# Nanobody substitutions at the surface of a Zn-ribbon motif protein

The target, a Zn-ribbon motif protein: MKWKEMAKPNKKGPIKTIMIFCAKCRAPLYKYRKGGKGALVKCFVERIVEDHTNKQCECPNCQSTFARETLIRGTPAYKMIGGKVMAK

The starting nanobody, numbered sequentially along its chain: QWQLVESGGGLVQAGGSLRLSCTASGFVDRVKFSGWYRQTAGNEREWVAFIFSSGDTYYADSVKGRFTISRDNAKNTVYLQMNSLKPEDTAVYYCATVARKRGIVNLYWGQGTPVTVSS

Structure prediction before any mutation:
Amino acid sequence: MKWKEMAKPNKKGPIKTIMIFCAKCRAPLYKYRKGGKGALVKCFVERIVEDHTNKQCECPNCQSTFARETLIRGTPAYKMIGGKVMAK
Amino acid sequence: QWQLVESGGGLVQAGGSLRLSCTASGFVDRVKFSGWYRQTAGNEREWVAFIFSSGDTYYADSVKGRFTISRDNAKNTVYLQMNSLKPEDTAVYYCATVARKRGIVNLYWGQGTPVTVSS
């Protein structure tokens, strides 16, 4: 059983896979299963498909800290630091 | 191929202690986090304790001060030390780990280990 494996509760928006990049140097950080369309403010750890980092929450190329570890309603997550990541 | 093996459960009197172990078999290149959940019959599985790769730990309010999660990276093992056990702690305990191998991240669950705390 997974934590909260989700599509968001949006009947029209399926889960889709995105790449998350360092905003400073464009290095890839995570391949991530995102639910819904909103801005990327957090990553649930269980939805990360690929992890390209060397140290958790740091860019592997420029070492910028881009996120912080946290729990969101009992679910492990990385809370993104505003302006440090970009998605596509 | 990669799996979690839990051990350490059993029957214990209230006030007693147990140490659960969760050992990963196989190789991964990074454990992102590990944790313990528990489940009683007819209820949803509830989280108990988490440990992140940084070493930071989190505990459910119901176990804070009594349970301690720890990790031995050399043995690929996560422990849950359960002290001052109460009958309310009776449940099947599951370990979970999110780990990376060659860039790919997967979530793994153990099979569960029963814990019974009698009065």
């Amino acid at each position: 059983m997974k934590w909260k494996e989700m599509a968001k509760p949006n009947k029209k928006g399926p889960i889709k896979t995105i790449m998350i990049f360092c905003a400073k140097c464009r290095a890839p950080l995570y391949k991530y299963r995102k639910g819904g369309k909103g801005a990327l403010v957090k990553c649930f750890v269980e939805r990360i498909v690929e992890d390209h980092t060397n140290k958790q929450c740091e860019c592997p190329n420029c070492q910028s800290t881009f996120a912080r570890e946290t729990l969101i309603r009992g679910t492990p997550a990385y809370k993104m630091i505003g302006g440090k990541v970009m998605a596509k | 191929q990669w799996q979690l093996v839990e051990s350490g459960g059993g029957l214990v009197q209230a006030g007693g202690s147990l140490r659960l172990s969760c050992t990963a078999s196989g190789f991964v290149d990074r454990v992102k986090f590990s944790g313990w959940y528990r489940q009683t019959a007819g209820n949803e599985r509830e989280w108990v304790a988490f440990i992140f790769s940084s070493g930071d730990t989190y505990y459910a309010d119901s176990v804070k001060g009594r349970f301690t999660i720890s990790r031995d990276n050399a043995k690929n093992t996560v422990y849950l030390q359960m002290n001052s056990l109460k009958p309310e702690d009776t449940a099947v305990y599951y370990c979970a780990t999110v780990a990376r191998k060659r860039g790919i991240v997967n979530l793994y669950w153990g099979q569960g280990t029963p814990v019974t705390v009698s009065s």

Every structure and binding effect described here was computed, not measured.

## CDR2 and the target strand from Glu69 to Leu71

The first step, D56T, was predicted to strengthen binding. The binder's Asp56 had placed a negative charge close to the target's Glu69. Threonine made little contact with that glutamate, so the benefit probably came from removing repulsion. Nearby, the binder's Phe50 gained packing against target Gly74, and its Tyr58 against target Thr70. This variant became the incumbent, the design on which the next substitution was made.

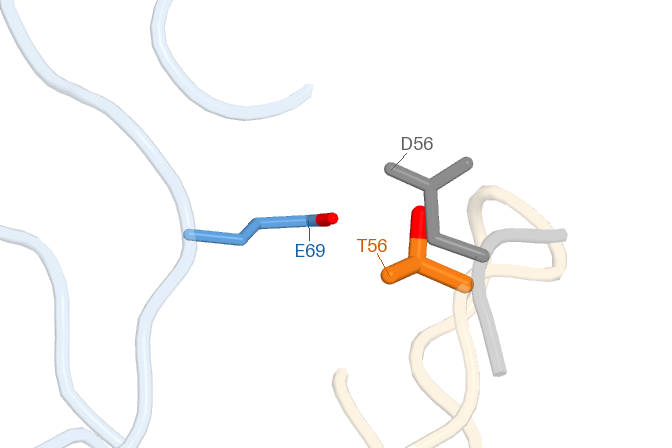
D56T beside target Glu69, with the old side chain in gray, the new one in orange and target residues in blue. Only one of the repeated predictions is pictured each time, with dashes for its possible hydrogen bonds; the text follows the consensus of the predictions, so the two can differ.

F52Y, in the same loop, ranked worse than the incumbent. Phenylalanine had rested against the target's Glu69 and Pro76. Tyrosine exchanged Pro76 for target Tyr78 and formed hydrogen bonds to the backbone of Thr70 and Ala77. Those bonds may not have repaid the cost of stripping water from the hydroxyl and giving up the proline contact. Phe52 stayed.

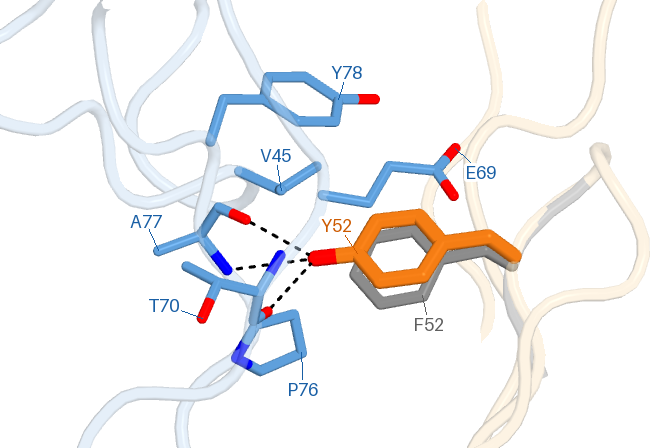
F52Y among target Glu69, Thr70, Pro76, Ala77 and Tyr78.

The calculation strongly disfavored F50N. The binder's Phe50 had covered target Leu71, Gly74 and Pro76, a largely nonpolar patch. With asparagine, the complex could not be modelled reliably, so there were no new contacts to interpret. A small polar amide was presumably a poor match for that surface.

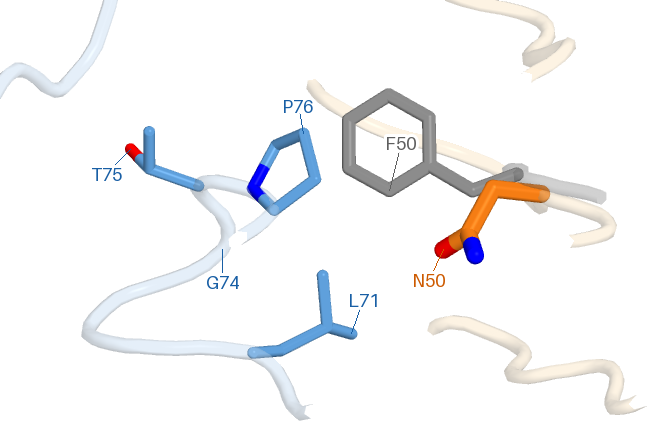
F50N with target Leu71, Gly74, Thr75 and Pro76.

## The surface around target Val45 and Asp51

V105M, in CDR3, was predicted to weaken binding. Valine had lain against target Ile48, Val49, Glu50 and Asp51, pairing its backbone with that of Val49. Methionine kept the backbone bond but lost Glu50. The binder's Arg30 also lost its salt bridge to target Asp51 and its hydrogen bonds to Thr53, suggesting that the longer side chain disturbed its surroundings.

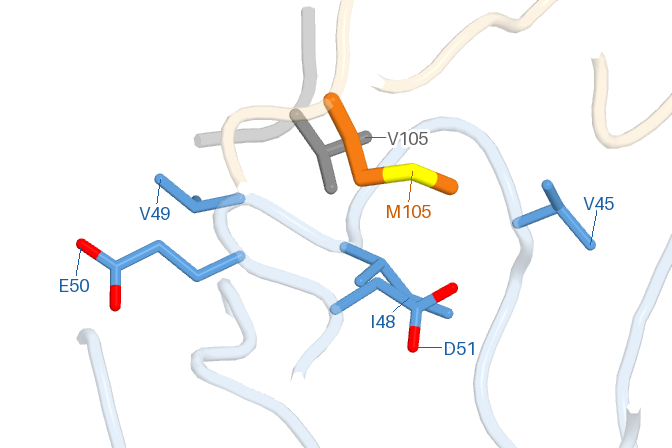
V105M beside target Val45 and the stretch from Ile48 to Asp51.

The next step, R30P in CDR1, ranked far worse. Arginine had formed a salt bridge with target Asp51 and hydrogen bonds with Thr53 and the backbone of Asn54. The proline variant gave no trustworthy arrangement of the two proteins. Proline cannot supply those interactions and also restricts the backbone, and either effect could have contributed.

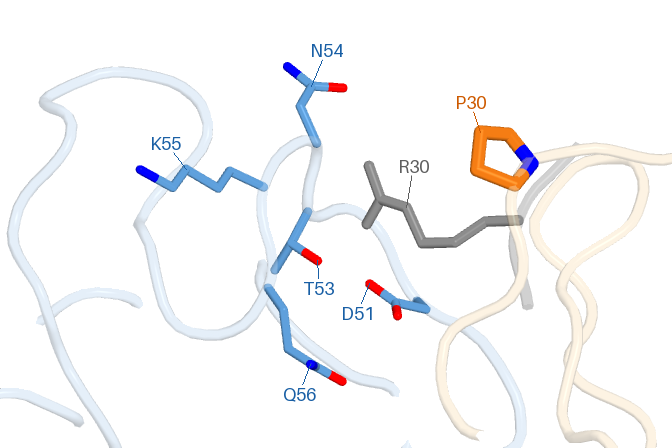
R30P near target Asp51, Thr53, Asn54 and Gln56.

F33G, also in CDR1, was predicted to be deleterious. The phenyl ring had touched both Val45 and Pro76 of the target, whereas glycine made no lasting contact. Although a few contacts appeared elsewhere, the binder's Lys32, Phe50 and Ile104 each lost some packing. Removing the ring probably left a gap and loosened the loop.

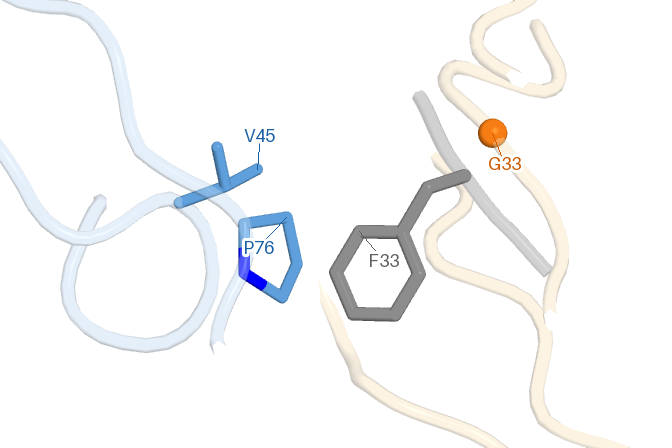
F33G opposite target Val45 and Pro76.

K32R, one position earlier, was disfavored by the calculation. Lysine had combined a salt bridge to target Asp51 with packing against Val45 and Tyr78. Arginine kept the bridge but lost that packing, instead forming hydrogen bonds to target Thr53 and Asn54. Meanwhile, the binder's Arg30 lost its bonds to Asp51 and Thr53, as though the two arginines competed for partners. The incumbent still carried only D56T.

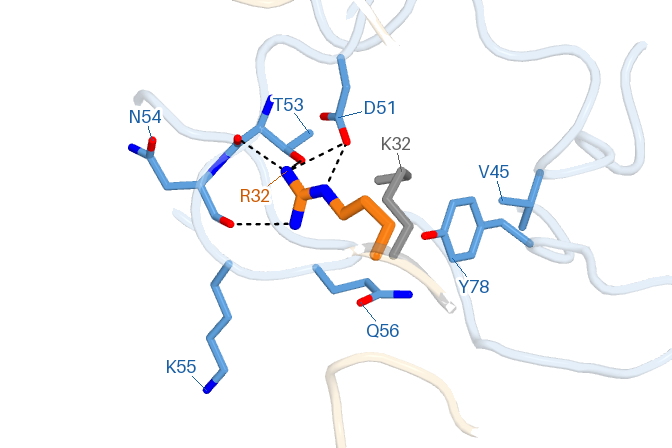
K32R with target Val45, Asp51, Thr53, Asn54 and Tyr78.

F33Y was predicted to strengthen binding greatly, and it was carried forward. Like phenylalanine, tyrosine sat against target Val45 and Pro76, and the only added contact was between the binder's Arg30 and target Gln56. These contacts did not explain so large a gain, although the new hydroxyl did give the ring a capacity for hydrogen bonding.

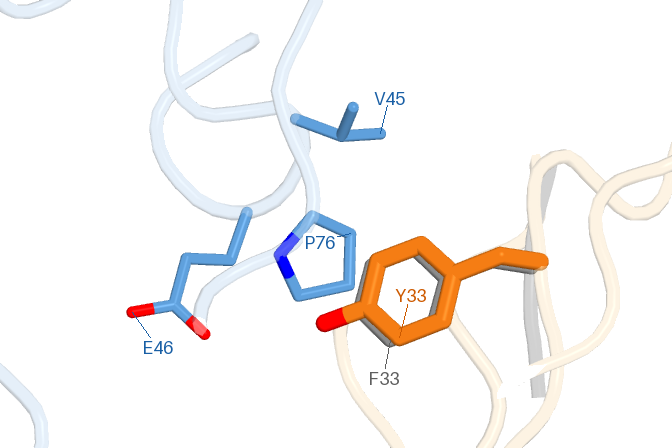
F33Y beside target Val45, Glu46 and Pro76.

Against this D56T+F33Y incumbent, K32T ranked far worse. Threonine retained only the contact with target Val45, giving up lysine's salt bridge to Asp51, its hydrogen bonds to Gln56 and Tyr78, and its packing against Tyr78. The binder's Arg30 and Phe52 each lost a contact too. The short side chain apparently could not reach far enough to replace what was lost.

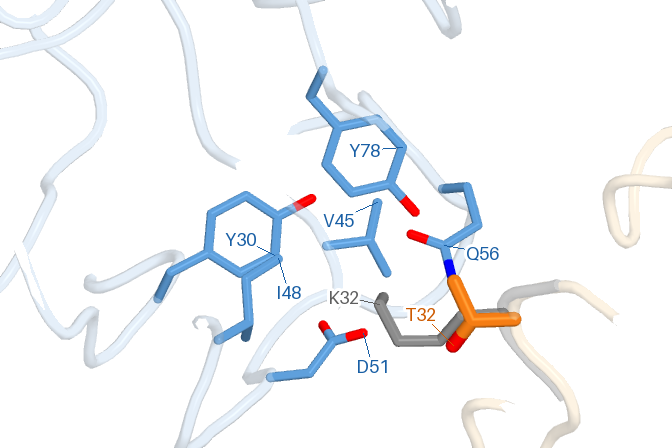
K32T among target Val45, Asp51, Gln56 and Tyr78.

The calculation favored K32M. Methionine likewise gave up lysine's salt bridge and hydrogen bonds, but it lay against target Val45, Ile48 and Asp51. Taken together, the variants suggested that this site rewarded a long, flexible side chain able to pack closely: threonine was too short, and arginine kept the charge without the packing. Methionine may also have avoided the cost of partly burying a charge. The incumbent became D56T+F33Y+K32M.

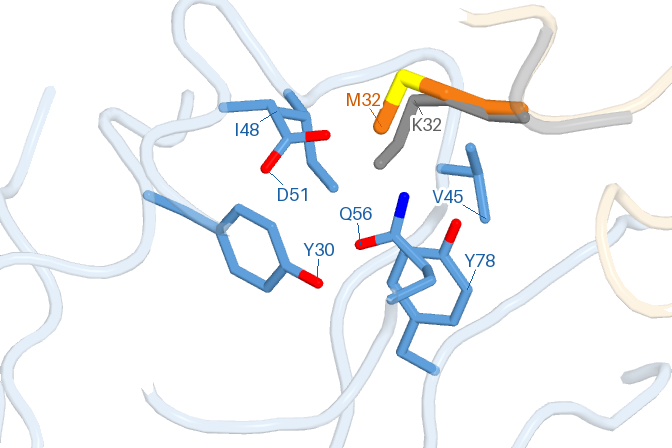
K32M among target Val45, Ile48, Asp51 and Tyr78.

## CDR3 along target Glu50 and Asp51

I104L was predicted to be neutral. Both isoleucine and leucine leaned against target Glu50, so this contact seemed indifferent to where the side chain branched. The incumbent kept Ile104.

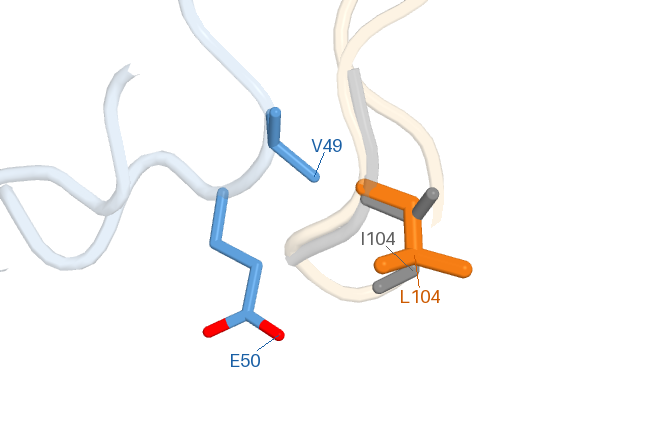
I104L next to target Val49 and Glu50.

G103A, next door, ranked about level with the incumbent and was not adopted. Glycine and alanine made the same backbone hydrogen bond to the backbone of target Asp51. There was apparently room for a methyl group, but it added no contact.

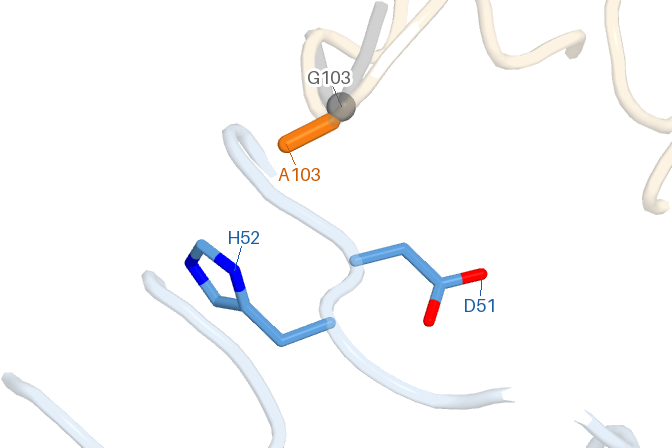
G103A next to target Asp51 and His52.

## Across the three binding loops

Back in CDR1, Y33H was predicted to weaken binding. In the incumbent as now modelled, Tyr33 formed a hydrogen bond to target Glu46 as well as touching Val45 and Pro76. Histidine preserved the packing but lost that bond, and new hydrogen bonds from the binder's Arg30 and Tyr58 did not compensate. Reaching Glu46 could be why tyrosine outranked both histidine and phenylalanine, although the bond had not appeared when tyrosine was first introduced.

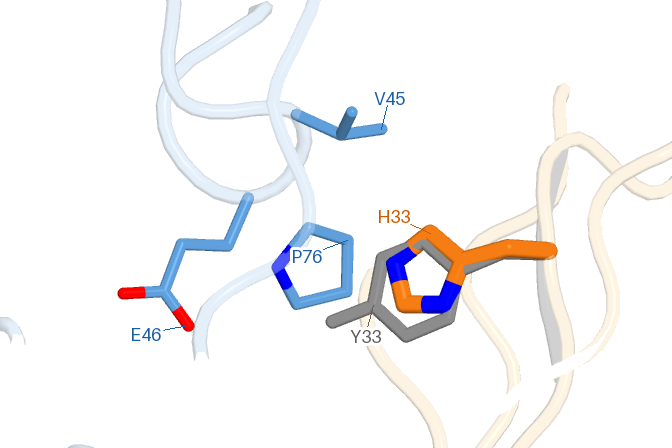
Y33H opposite target Val45, Glu46 and Pro76.

S54R, in CDR2, was neither favored nor disfavored by the calculation. Serine had made a hydrogen bond to target Glu69. Arginine stayed in contact with Glu69, reached target Gln56 and formed a salt bridge with Glu58, while the binder's Phe50 lost its contact with target Gly74. The cost of ordering and dehydrating a long charged side chain may have cancelled the gains. Ser54 remained.

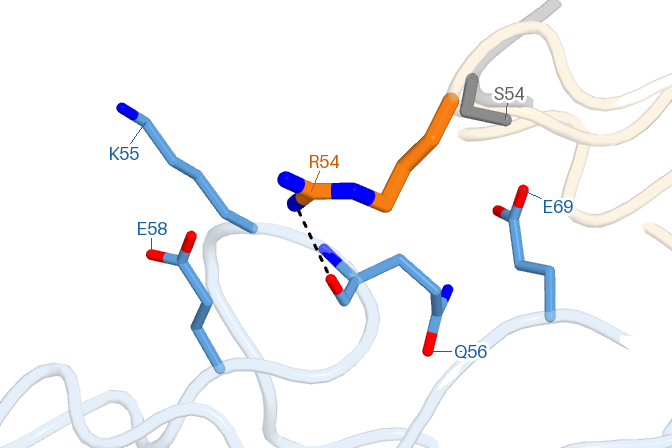
S54R with target Lys55, Gln56, Glu58 and Glu69.

V105F, in CDR3, was predicted to be strongly deleterious. Valine had fitted against the target from Ile48 to Asp51, but the phenylalanine variant could not be placed with confidence. Since methionine had also ranked worse here, a plausible reading was that the space suited a compact side chain. Valine's preference for extended backbones may also have helped it pair with the target strand.

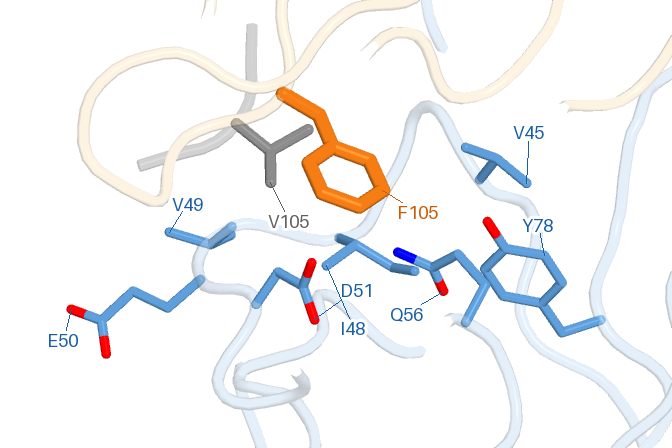
V105F with target Val45, Ile48, Val49, Glu50, Asp51 and Tyr78.

F50I, in CDR2, left predicted binding essentially unchanged. Isoleucine kept the ring's contacts with target Leu71 and Pro76 and lost the one with Gly74. Set beside the asparagine result, this suggested that nonpolar bulk mattered more here than aromaticity. The incumbent retained Phe50.

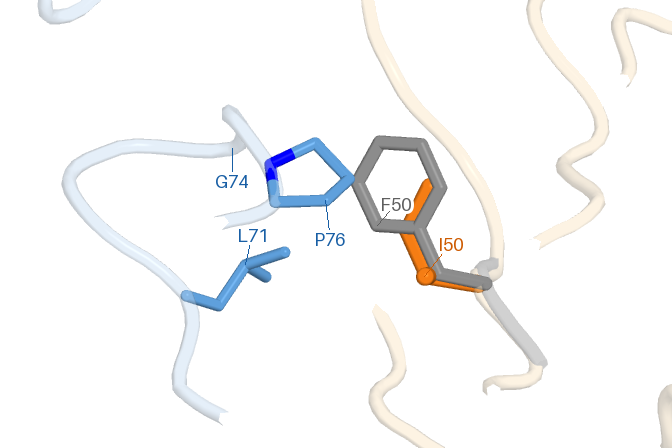
F50I against target Leu71, Gly74 and Pro76.

## The whole interface

The best design was K32M+F33Y+D56T, which ranked far better than the starting nanobody and had a confidently predicted interface.

Its sequence: QWQLVESGGGLVQAGGSLRLSCTASGFVDRVMYSGWYRQTAGNEREWVAFIFSSGTTYYADSVKGRFTISRDNAKNTVYLQMNSLKPEDTAVYYCATVARKRGIVNLYWGQGTPVTVSS

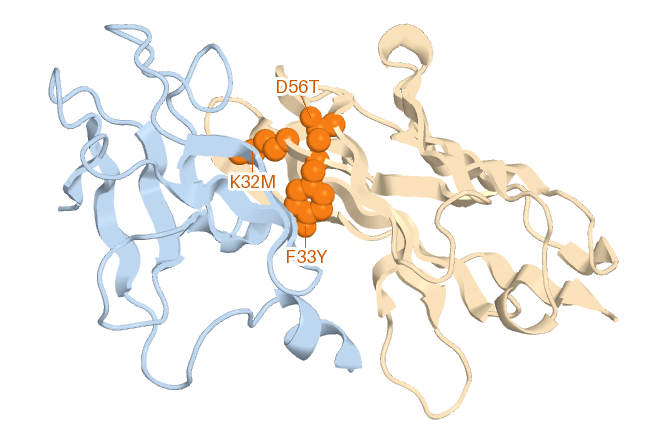
The final complex, with the target in pale blue, the binder in pale orange and the side chains that differ from the start as orange spheres.

The predictions favored a binder that covered the target's nonpolar surface. That meant a long, uncharged methionine at binder position 32 against target Val45 and Ile48, and a tyrosine at 33 spanning Val45 and Pro76 within reach of Glu46. In CDR2, they favored phenylalanine or isoleucine at 50 over target Leu71 and Pro76, phenylalanine at 52, and neutral threonine at 56 near target Glu69. The binder's Trp47 and Tyr58 also covered Leu71, but were never varied.

Around target Asp51, the preferred arrangement combined the binder's Arg30, a compact Val105 and backbone pairing through positions 103 and 105. The binder's Arg100, also untested, supplied a further salt bridge. Positions 54, 103 and 104 tolerated the substitutions tried without benefiting from them.

The calculations argued against a negative charge at binder position 56, a small polar residue at 50, an added hydroxyl at 52 and larger side chains at 105. In CDR1, they disfavored proline at 30, threonine or arginine at 32, and a smaller or missing ring at 33.